Nanobody variants against a cyanobacterial plasmid stabilization system protein

Target sequence: MNYRLIIKDRATQDLRLLANYILVNGNSDVAVKFLNAAEMTFVQLQKTPGMGKVTQLVVSSLGKIRQWRIKDFQDYLIFYRIEDTTVEILRVFHGARDIADVLSELDEEL

Starting nanobody (VHH), 113 residues: QVQLVESGGGLVQPGRSLRLSCAASGYPFGIRRMAWYRQAPGKQRELVASINPFDKPNYADSVKGRFTISRDNGKNTVYLQMNSLKPEDTAVYYCNVGLGDYWGQGTQVTVSS

In silico complex, binder last:
């Protein structure tokens, strides 16, 4: 079964900000590798969307929110959901964020 | 789905210019590598130019100084400006986006004396 992949604007902003941080504090090669790894991971989620961990916190307005690490960049988490036959990439955060705070932000946004 | 549509190919005399366009849809692509490849009959597809998400271009040696890759942030479009065209540039030119191996159908460029 093929799912549609939608990358929400907030997730695109997250990726640009994270990549710019890596660029400024490292180098362009690492920043490019980060963006490539994120894209590869999105393609993997599109193919097998059920593989991500369901968050343990209840989010009543959003349904099940899943999380998955970016390949080769294990400190970065993708938050996504499955809507019908669509995989929606909602946010991308550095893993030091409090997951409860992340889920509260997602619930308020929607 | 990602969709890529190339345009701007044609028949031109040596020394003239063409500008190829590739419009992409399906994803925001300001965070993606964009590239042009070409394939002449009987040869393998080769990289011509690429541009990374930070607008840094890279060119094949055979086109350096003659071709310029660029992108338009608001239109999901990448361009290839081809100046001083040579018969050796005759090929089908393909647009490529990211690592997901997305390709357009190609646009024919023919440079004949």

The site is mostly helical, made up of target residues T12, L15, R16, A19, N20, L23, S28, A31, V32, L35 and E39, with R4 and I7 on a strand. Numbering runs sequentially along each chain and follows no antibody scheme. All structures and outcomes here are computed predictions, untested by experiment. Substitutions are always in the binder, and each variant is compared with the parent sequence, meaning the best design up to that point.

The first variant is Y27W/G30S, both in CDR1. The starting nanobody has no reliably modelled position on the target, so neither old residue has contacts to describe. Of the two sequences, the variant is the better predicted binder, and it becomes the parent. W27 lies against target L5, I7 and E39, while S30 rests on target R16 and hydrogen-bonds to it through the backbone. A broader ring and a less flexible loop could both help, and their effects cannot be separated.

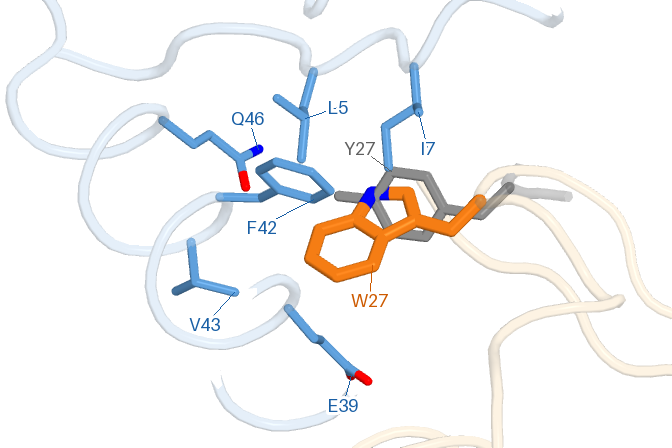
Y27W near target L5, I7 and E39, with the old side chain in gray, the new one in orange and target residues in blue. The close-ups each come from a single predicted structure, whose polar contacts are dashed; a bond that most other predictions lack is treated as absent in the text.

S30N/R32D changes two CDR1 residues: S30, with its backbone bond to target R16, and R32, which forms a salt bridge with target E39. The predicted binding call is a large loss. The variant has no dependable placement on the target. Aspartate puts a negative charge where a positive one paired with E39, so repulsion is a plausible cause, though N30 may contribute.

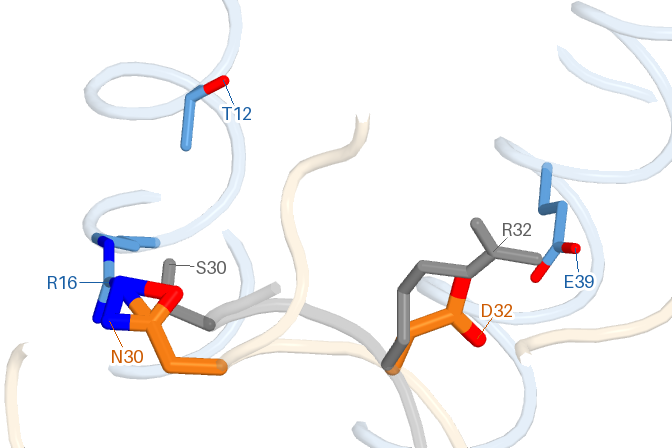
S30N/R32D with target T12, R16 and E39.

S30A/L99V pairs the serine beside target R16 with a CDR3 leucine that touches target N36, E39 and M40. Assuming the binder acquires both, the complex is expected to be about as stable as before, and the parent is kept. A30 still leans on R16 but loses the hydrogen bond. V99 keeps all three neighbors and adds a backbone bond to E39. Either the changes offset each other or neither matters much.

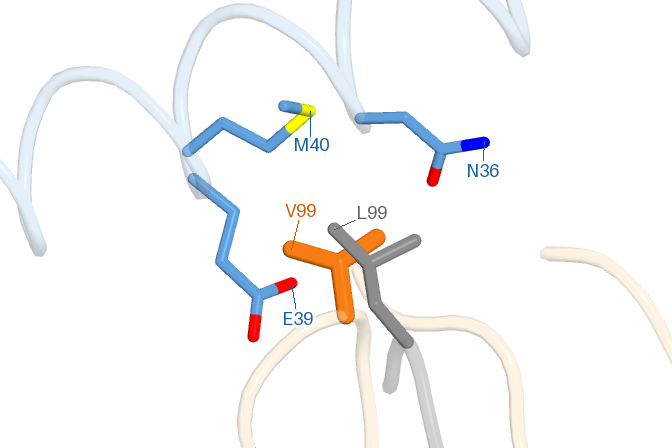
L99V with target N36, E39 and M40.

R32V/L99T replaces the arginine paired with target E39 and that same CDR3 leucine. Were the binder to take on both, the result would be a predicted improvement in binding, and they are carried forward. V32 of the binder only grazes E39, while T99 sits against E39 and bonds to it through the backbone. The salt bridge is evidently dispensable in this combination, perhaps because an exposed ion pair gains little over contact with water.

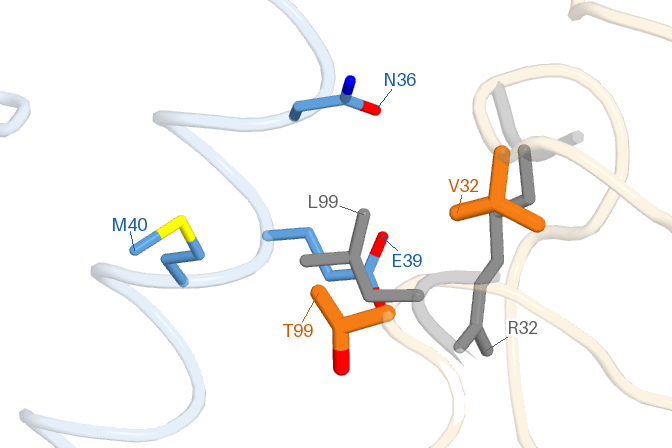
R32V/L99T with target N36, E39 and M40.

F54L/G98P alters CDR2 and CDR3. F54 covers a hydrophobic patch formed by target A19, L23, A31, V32 and L35, and G98 is at the edge of contact with target E39. With this variant, binding is expected to fall sharply relative to the parent. No clear binding position emerges. Leucine may fill the patch less fully than a phenyl ring, and proline may forbid a backbone shape that glycine allows.

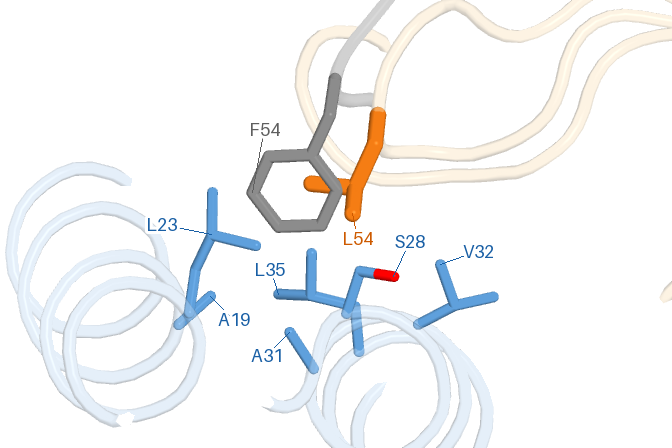
F54L with target A19, L23, A31, V32 and L35.

N52Y/G98N enlarges CDR2 residue N52, which touches target V32, and G98 on the fringe of target E39. Of the two sequences, the parent is by far the better predicted binder. The variant cannot be placed with confidence. Tyrosine could crowd the helix, or position 98 may have no room for a side chain.

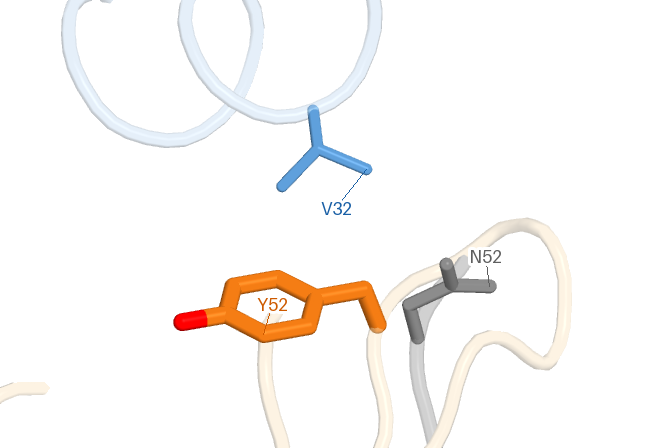
N52Y beside target V32.

S30L/T99S acts on the two residues with backbone bonds to the target, S30 to R16 and T99 to E39. The computed call is a loss of binding. Both bonds survive, and S99 adds another hydrogen bond to E39 but gives up the threonine's packing against it. The missing methyl group or the greasy leucine next to a charged residue might be responsible. The extra hydrogen bond is not enough to compensate.

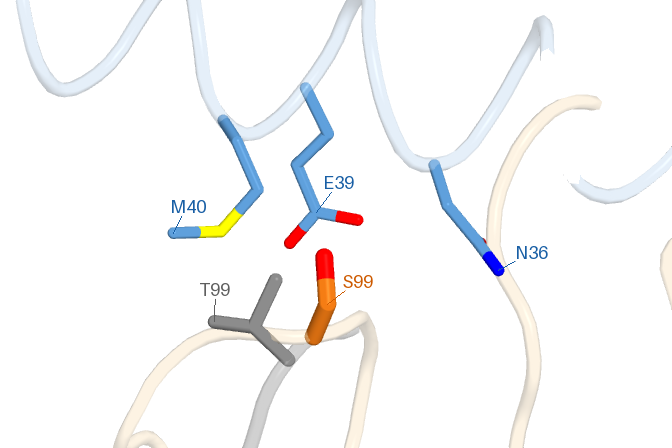
T99S with target N36, E39 and M40.

I31R is a single substitution in CDR1, where the isoleucine nestles among target T12, L15, R16 and L35. Assuming the binder acquires it, the modelled complex is much less stable. The variant loses any well-defined position on the target. The likely reason is that a long, charged side chain is forced into a largely nonpolar hollow, next to the like charge of R16.

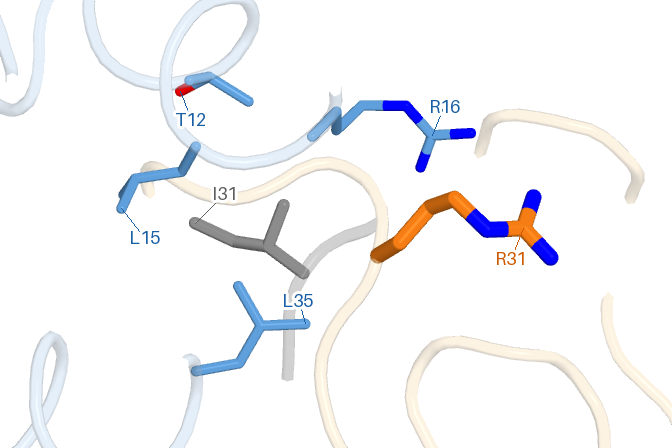
I31R laid onto the parent pose, with target T12, L15, R16 and L35.

S30W/F54N changes the serine bonded to target R16 and the phenylalanine on the hydrophobic patch around target L23 and L35. Were the binder to take on this pair, a large loss of binding is predicted. No trustworthy complex is obtained. A small polar amide is probably a poor cover for that patch, although the bulk of W30 could also interfere.

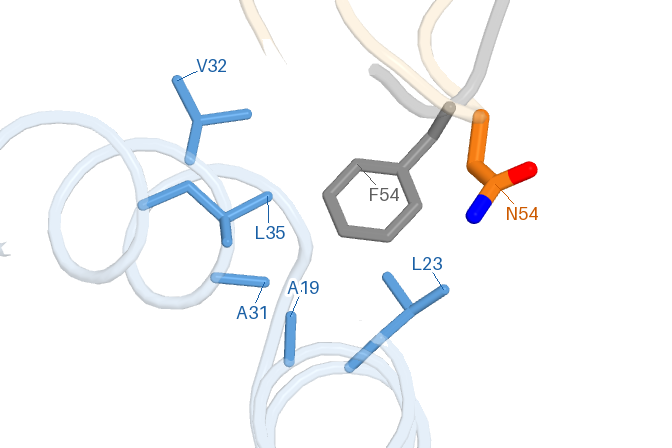
F54N laid onto the parent pose, with target A19, L23, A31, V32 and L35.

M34A shortens a residue at the end of CDR1 that has no persistent contact with the target. Binding is expected to increase relative to the parent, and A34 is retained. The alanine stays out of the interface too, so the contacts do not explain the gain. This position usually faces the nanobody core, and a smaller residue may let CDR1 settle differently.

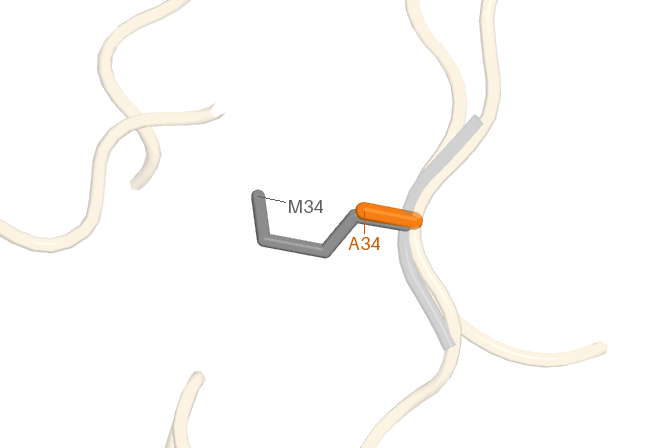
M34A, with no target residue close enough to be drawn.

I31T/T99Y involves I31, now touching target L15, R16 and L35, and T99, which packs against target E39 and makes two hydrogen bonds to it. Between parent and variant, the prediction strongly favors the parent. The variant finds no reliable binding position. Threonine brings a hydroxyl into the nonpolar hollow, and tyrosine may be too large to sit against the helix at E39. Either could account for the result.

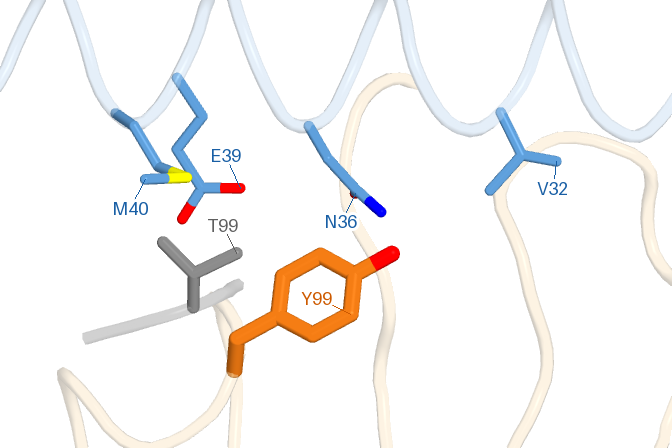
T99Y laid onto the parent pose, with target V32, N36, E39 and M40.

W27H/F54R replaces two aromatic residues, W27 against target L5, I7 and E39, and F54 against target L23, A31, V32 and L35. The predicted call is a large loss. Where the variant would sit is uncertain. Both substitutions make a nonpolar contact more polar, and burying arginine on the hydrophobic patch would likely be costly.

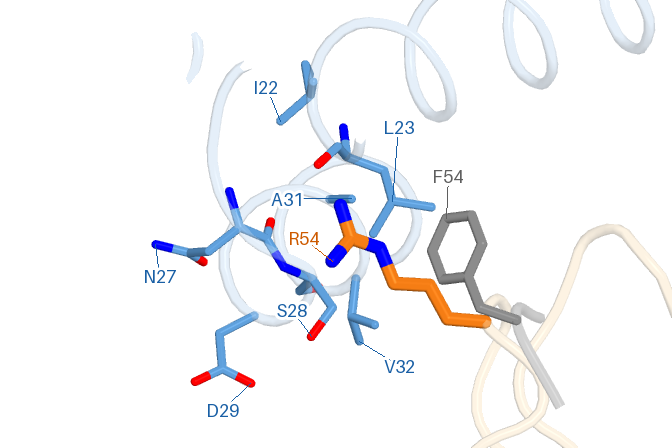
F54R laid onto the parent pose, with target L23, S28, A31 and V32 among the residues drawn.

N52S/P53I/G98V/T99V changes two loops at once. In CDR2, N52 touches target V32 and P53 touches target L35. In CDR3, G98 skirts target E39 and T99 bonds to it. Assuming the binder acquires all four, the complex is predicted to be far less stable. It has no dependable modelled arrangement. Valine at 99 was tolerated earlier alongside S30A, which shifts suspicion toward the other three, particularly the loop-shaping proline and glycine.

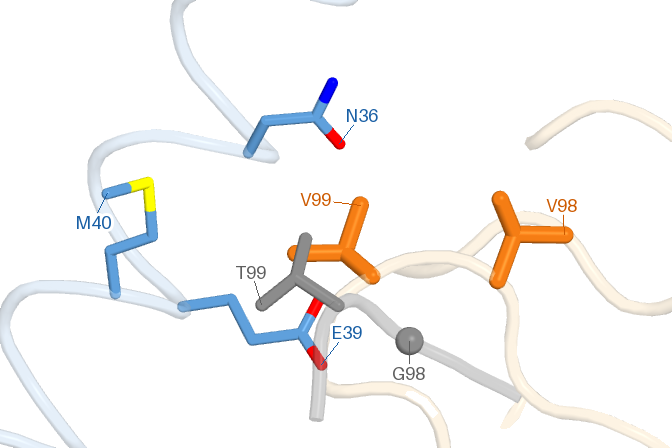
G98V/T99V with target N36, E39 and M40.

P28I replaces a CDR1 proline that rests on target I7 and T12. Were the binder to take it on, the predicted result would be a loss of binding. I28 keeps I7 but trades T12 for E39, and binder S30 regains its backbone bond to target R16, which had lapsed in the parent. The proline ring may hold the loop toward T12 in a way that a larger hydrophobic side chain does not.

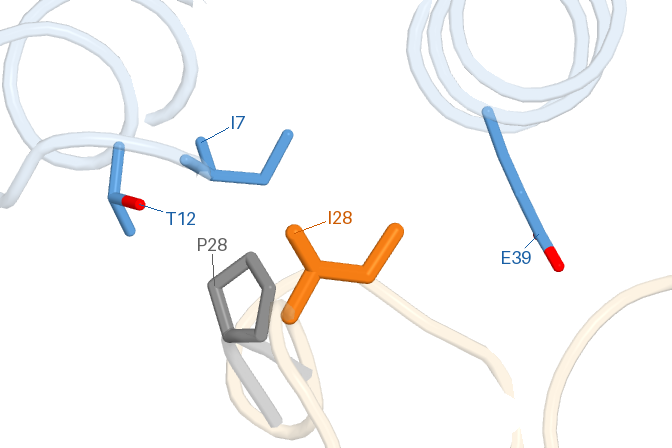
P28I with target I7, T12 and E39.

P28D/S30N/P53G/F54L spans CDR1 and CDR2. In the parent, P28 touches target I7 and T12, S30 brushes T12 and R16, P53 meets L35, and F54 covers the hydrophobic patch. Binding is expected to drop steeply relative to the parent. D28 lands near the like charge of target D9, N30 hardly reaches R16, and G53 nearly loses L35. L54 touches target L23, S28, A31 and V32 but no longer L35. Binder V32 gains contact with target E39, yet charge repulsion and the uncovering of L35 plausibly outweigh this.

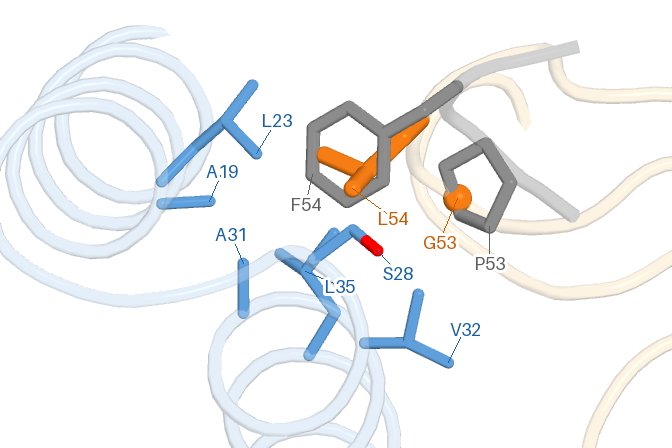
P53G/F54L with target A19, L23, S28, A31, V32 and L35.

N52P/F54P puts prolines on both sides of binder P53, replacing the asparagine at target V32 and the phenylalanine on the patch. Of the two sequences, the parent is predicted to bind much better. The variant has no convincing placement. Three consecutive prolines would probably reshape CDR2, in addition to removing its aromatic ring.

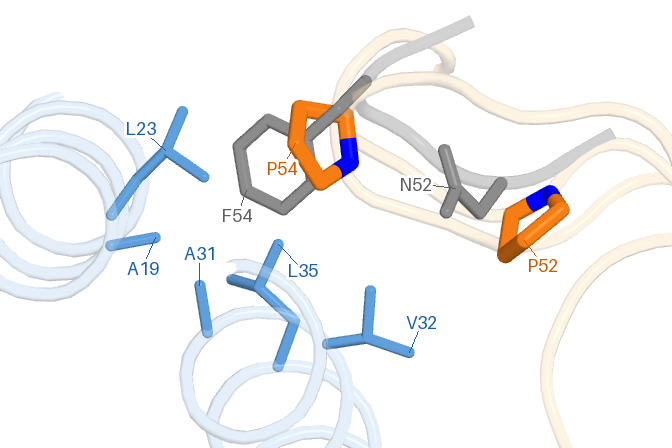
N52P/F54P laid onto the parent pose, with target A19, L23, A31, V32 and L35.

W27Y/D101G restores the starting residue at 27, where tryptophan touches target L5, I7 and E39, and removes a CDR3 aspartate with no lasting target contact. The predicted binding call is a gain, and this becomes the parent. Y27 lies against target E39 and hydrogen-bonds to it, and binder V32 now packs on E39 as well. The new bond may help, as may removing a negative charge from the loop that approaches E39. Since the starting nanobody also had Y27, its value seems to depend on the surrounding sequence.

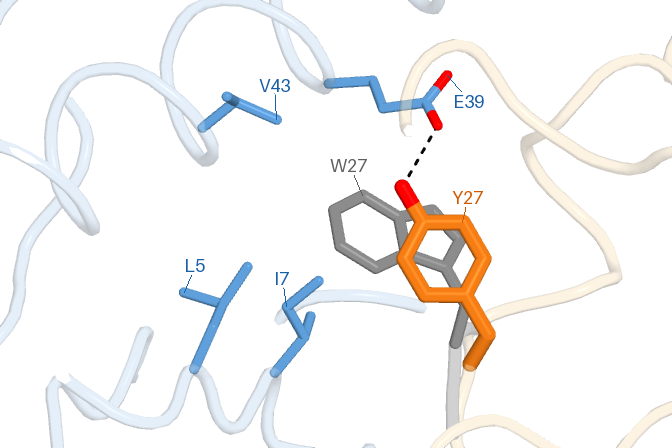
W27Y with target L5, I7, E39 and V43.

S30E/I31V/D55G/G100P touches all three loops. S30 bonds to target R16, and I31 sits among target L15, R16 and L35. D55 has no regular contact, and G100 just reaches target E39. Assuming the binder acquires the set, the modelled complex is more stable, and all four are carried forward. E30 forms a salt bridge with R16 and rests on target T12, while V31 keeps the isoleucine's neighbors and adds T12. G55 and P100 stay off the target. Y27 gains target I7, and T99 retains only its backbone bond to E39. The charge pair and the fit of valine are plausible contributors, but neither is tested alone.

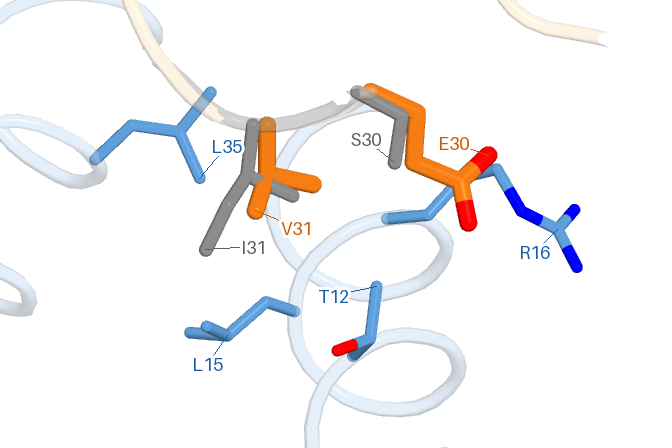
S30E/I31V with target T12, L15, R16 and L35.

Y27H changes only the tyrosine that packs against target I7 and E39 and hydrogen-bonds to E39. Were the binder to take it on, the result would be a large predicted loss of binding. H27 makes only glancing contact with E39 and none with I7. The smaller ring appears too short to span the two, which also fits the poor showing of the earlier variant containing H27.

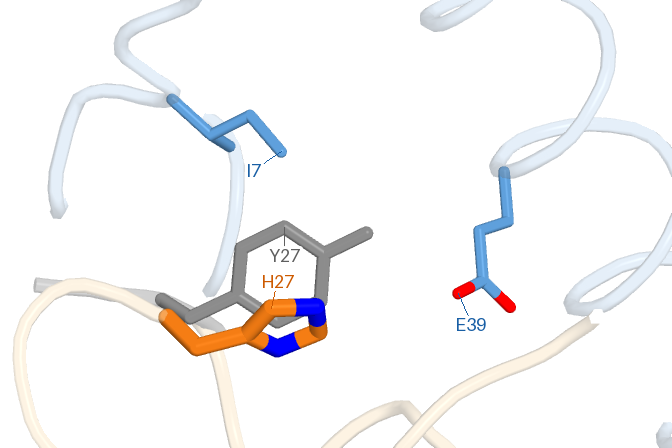
Y27H with target I7 and E39.

The best design overall is the parent from the S30E/I31V/D55G/G100P step. It has a confidently modelled interface and is predicted to bind far better than the start. Its net substitutions are G30E/I31V/R32V/M34A/D55G/L99T/G100P/D101G.

Final sequence: QVQLVESGGGLVQPGRSLRLSCAASGYPFEVVRAAWYRQAPGKQRELVASINPFGKPNYADSVKGRFTISRDNGKNTVYLQMNSLKPEDTAVYYCNVGTPGYWGQGTQVTVSS

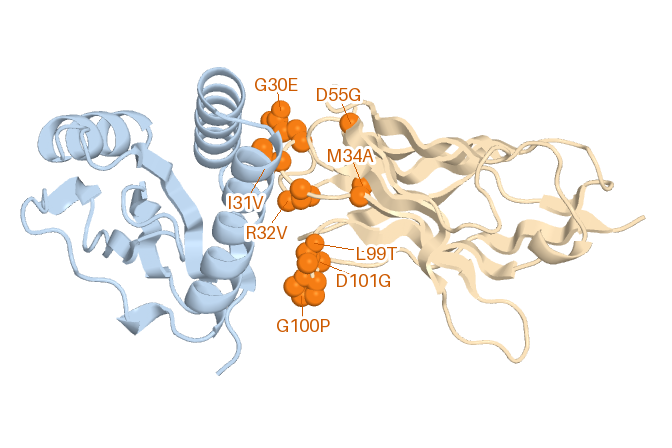
The whole final complex, with the target in pale blue, the binder in pale orange and side chains that differ from the start as orange spheres.

The predictions favor a binder that covers this site's nonpolar surface and meets its two charged residues, R16 and E39, with suitable polar partners. Binder position 31 calls for a branched hydrophobic residue, valine or isoleucine, among target T12, L15, R16 and L35. Position 27 calls for a large aromatic reaching target I7 and E39, with tyrosine also supplying a hydrogen bond. Proline at 28 suits target I7 and T12. In CDR2, the favored arrangement is P53 on target L35 and F54 across target L23, A31, V32 and L35. Every variant replacing F54 fares much worse, though each carries other substitutions too.

On the charged side, the best design pairs E30 with target R16, and approaches target E39 with the compact V32 and the backbone of T99. Alanine at 34 is favored without touching the target. The clearest things to avoid are arginine at 31, histidine at 27 and isoleucine at 28, each tested alone. Combined substitutions also argue, less firmly, against aspartate at binder positions 28 and 32, near target D9 and E39, and against replacing N52, P53 or G98.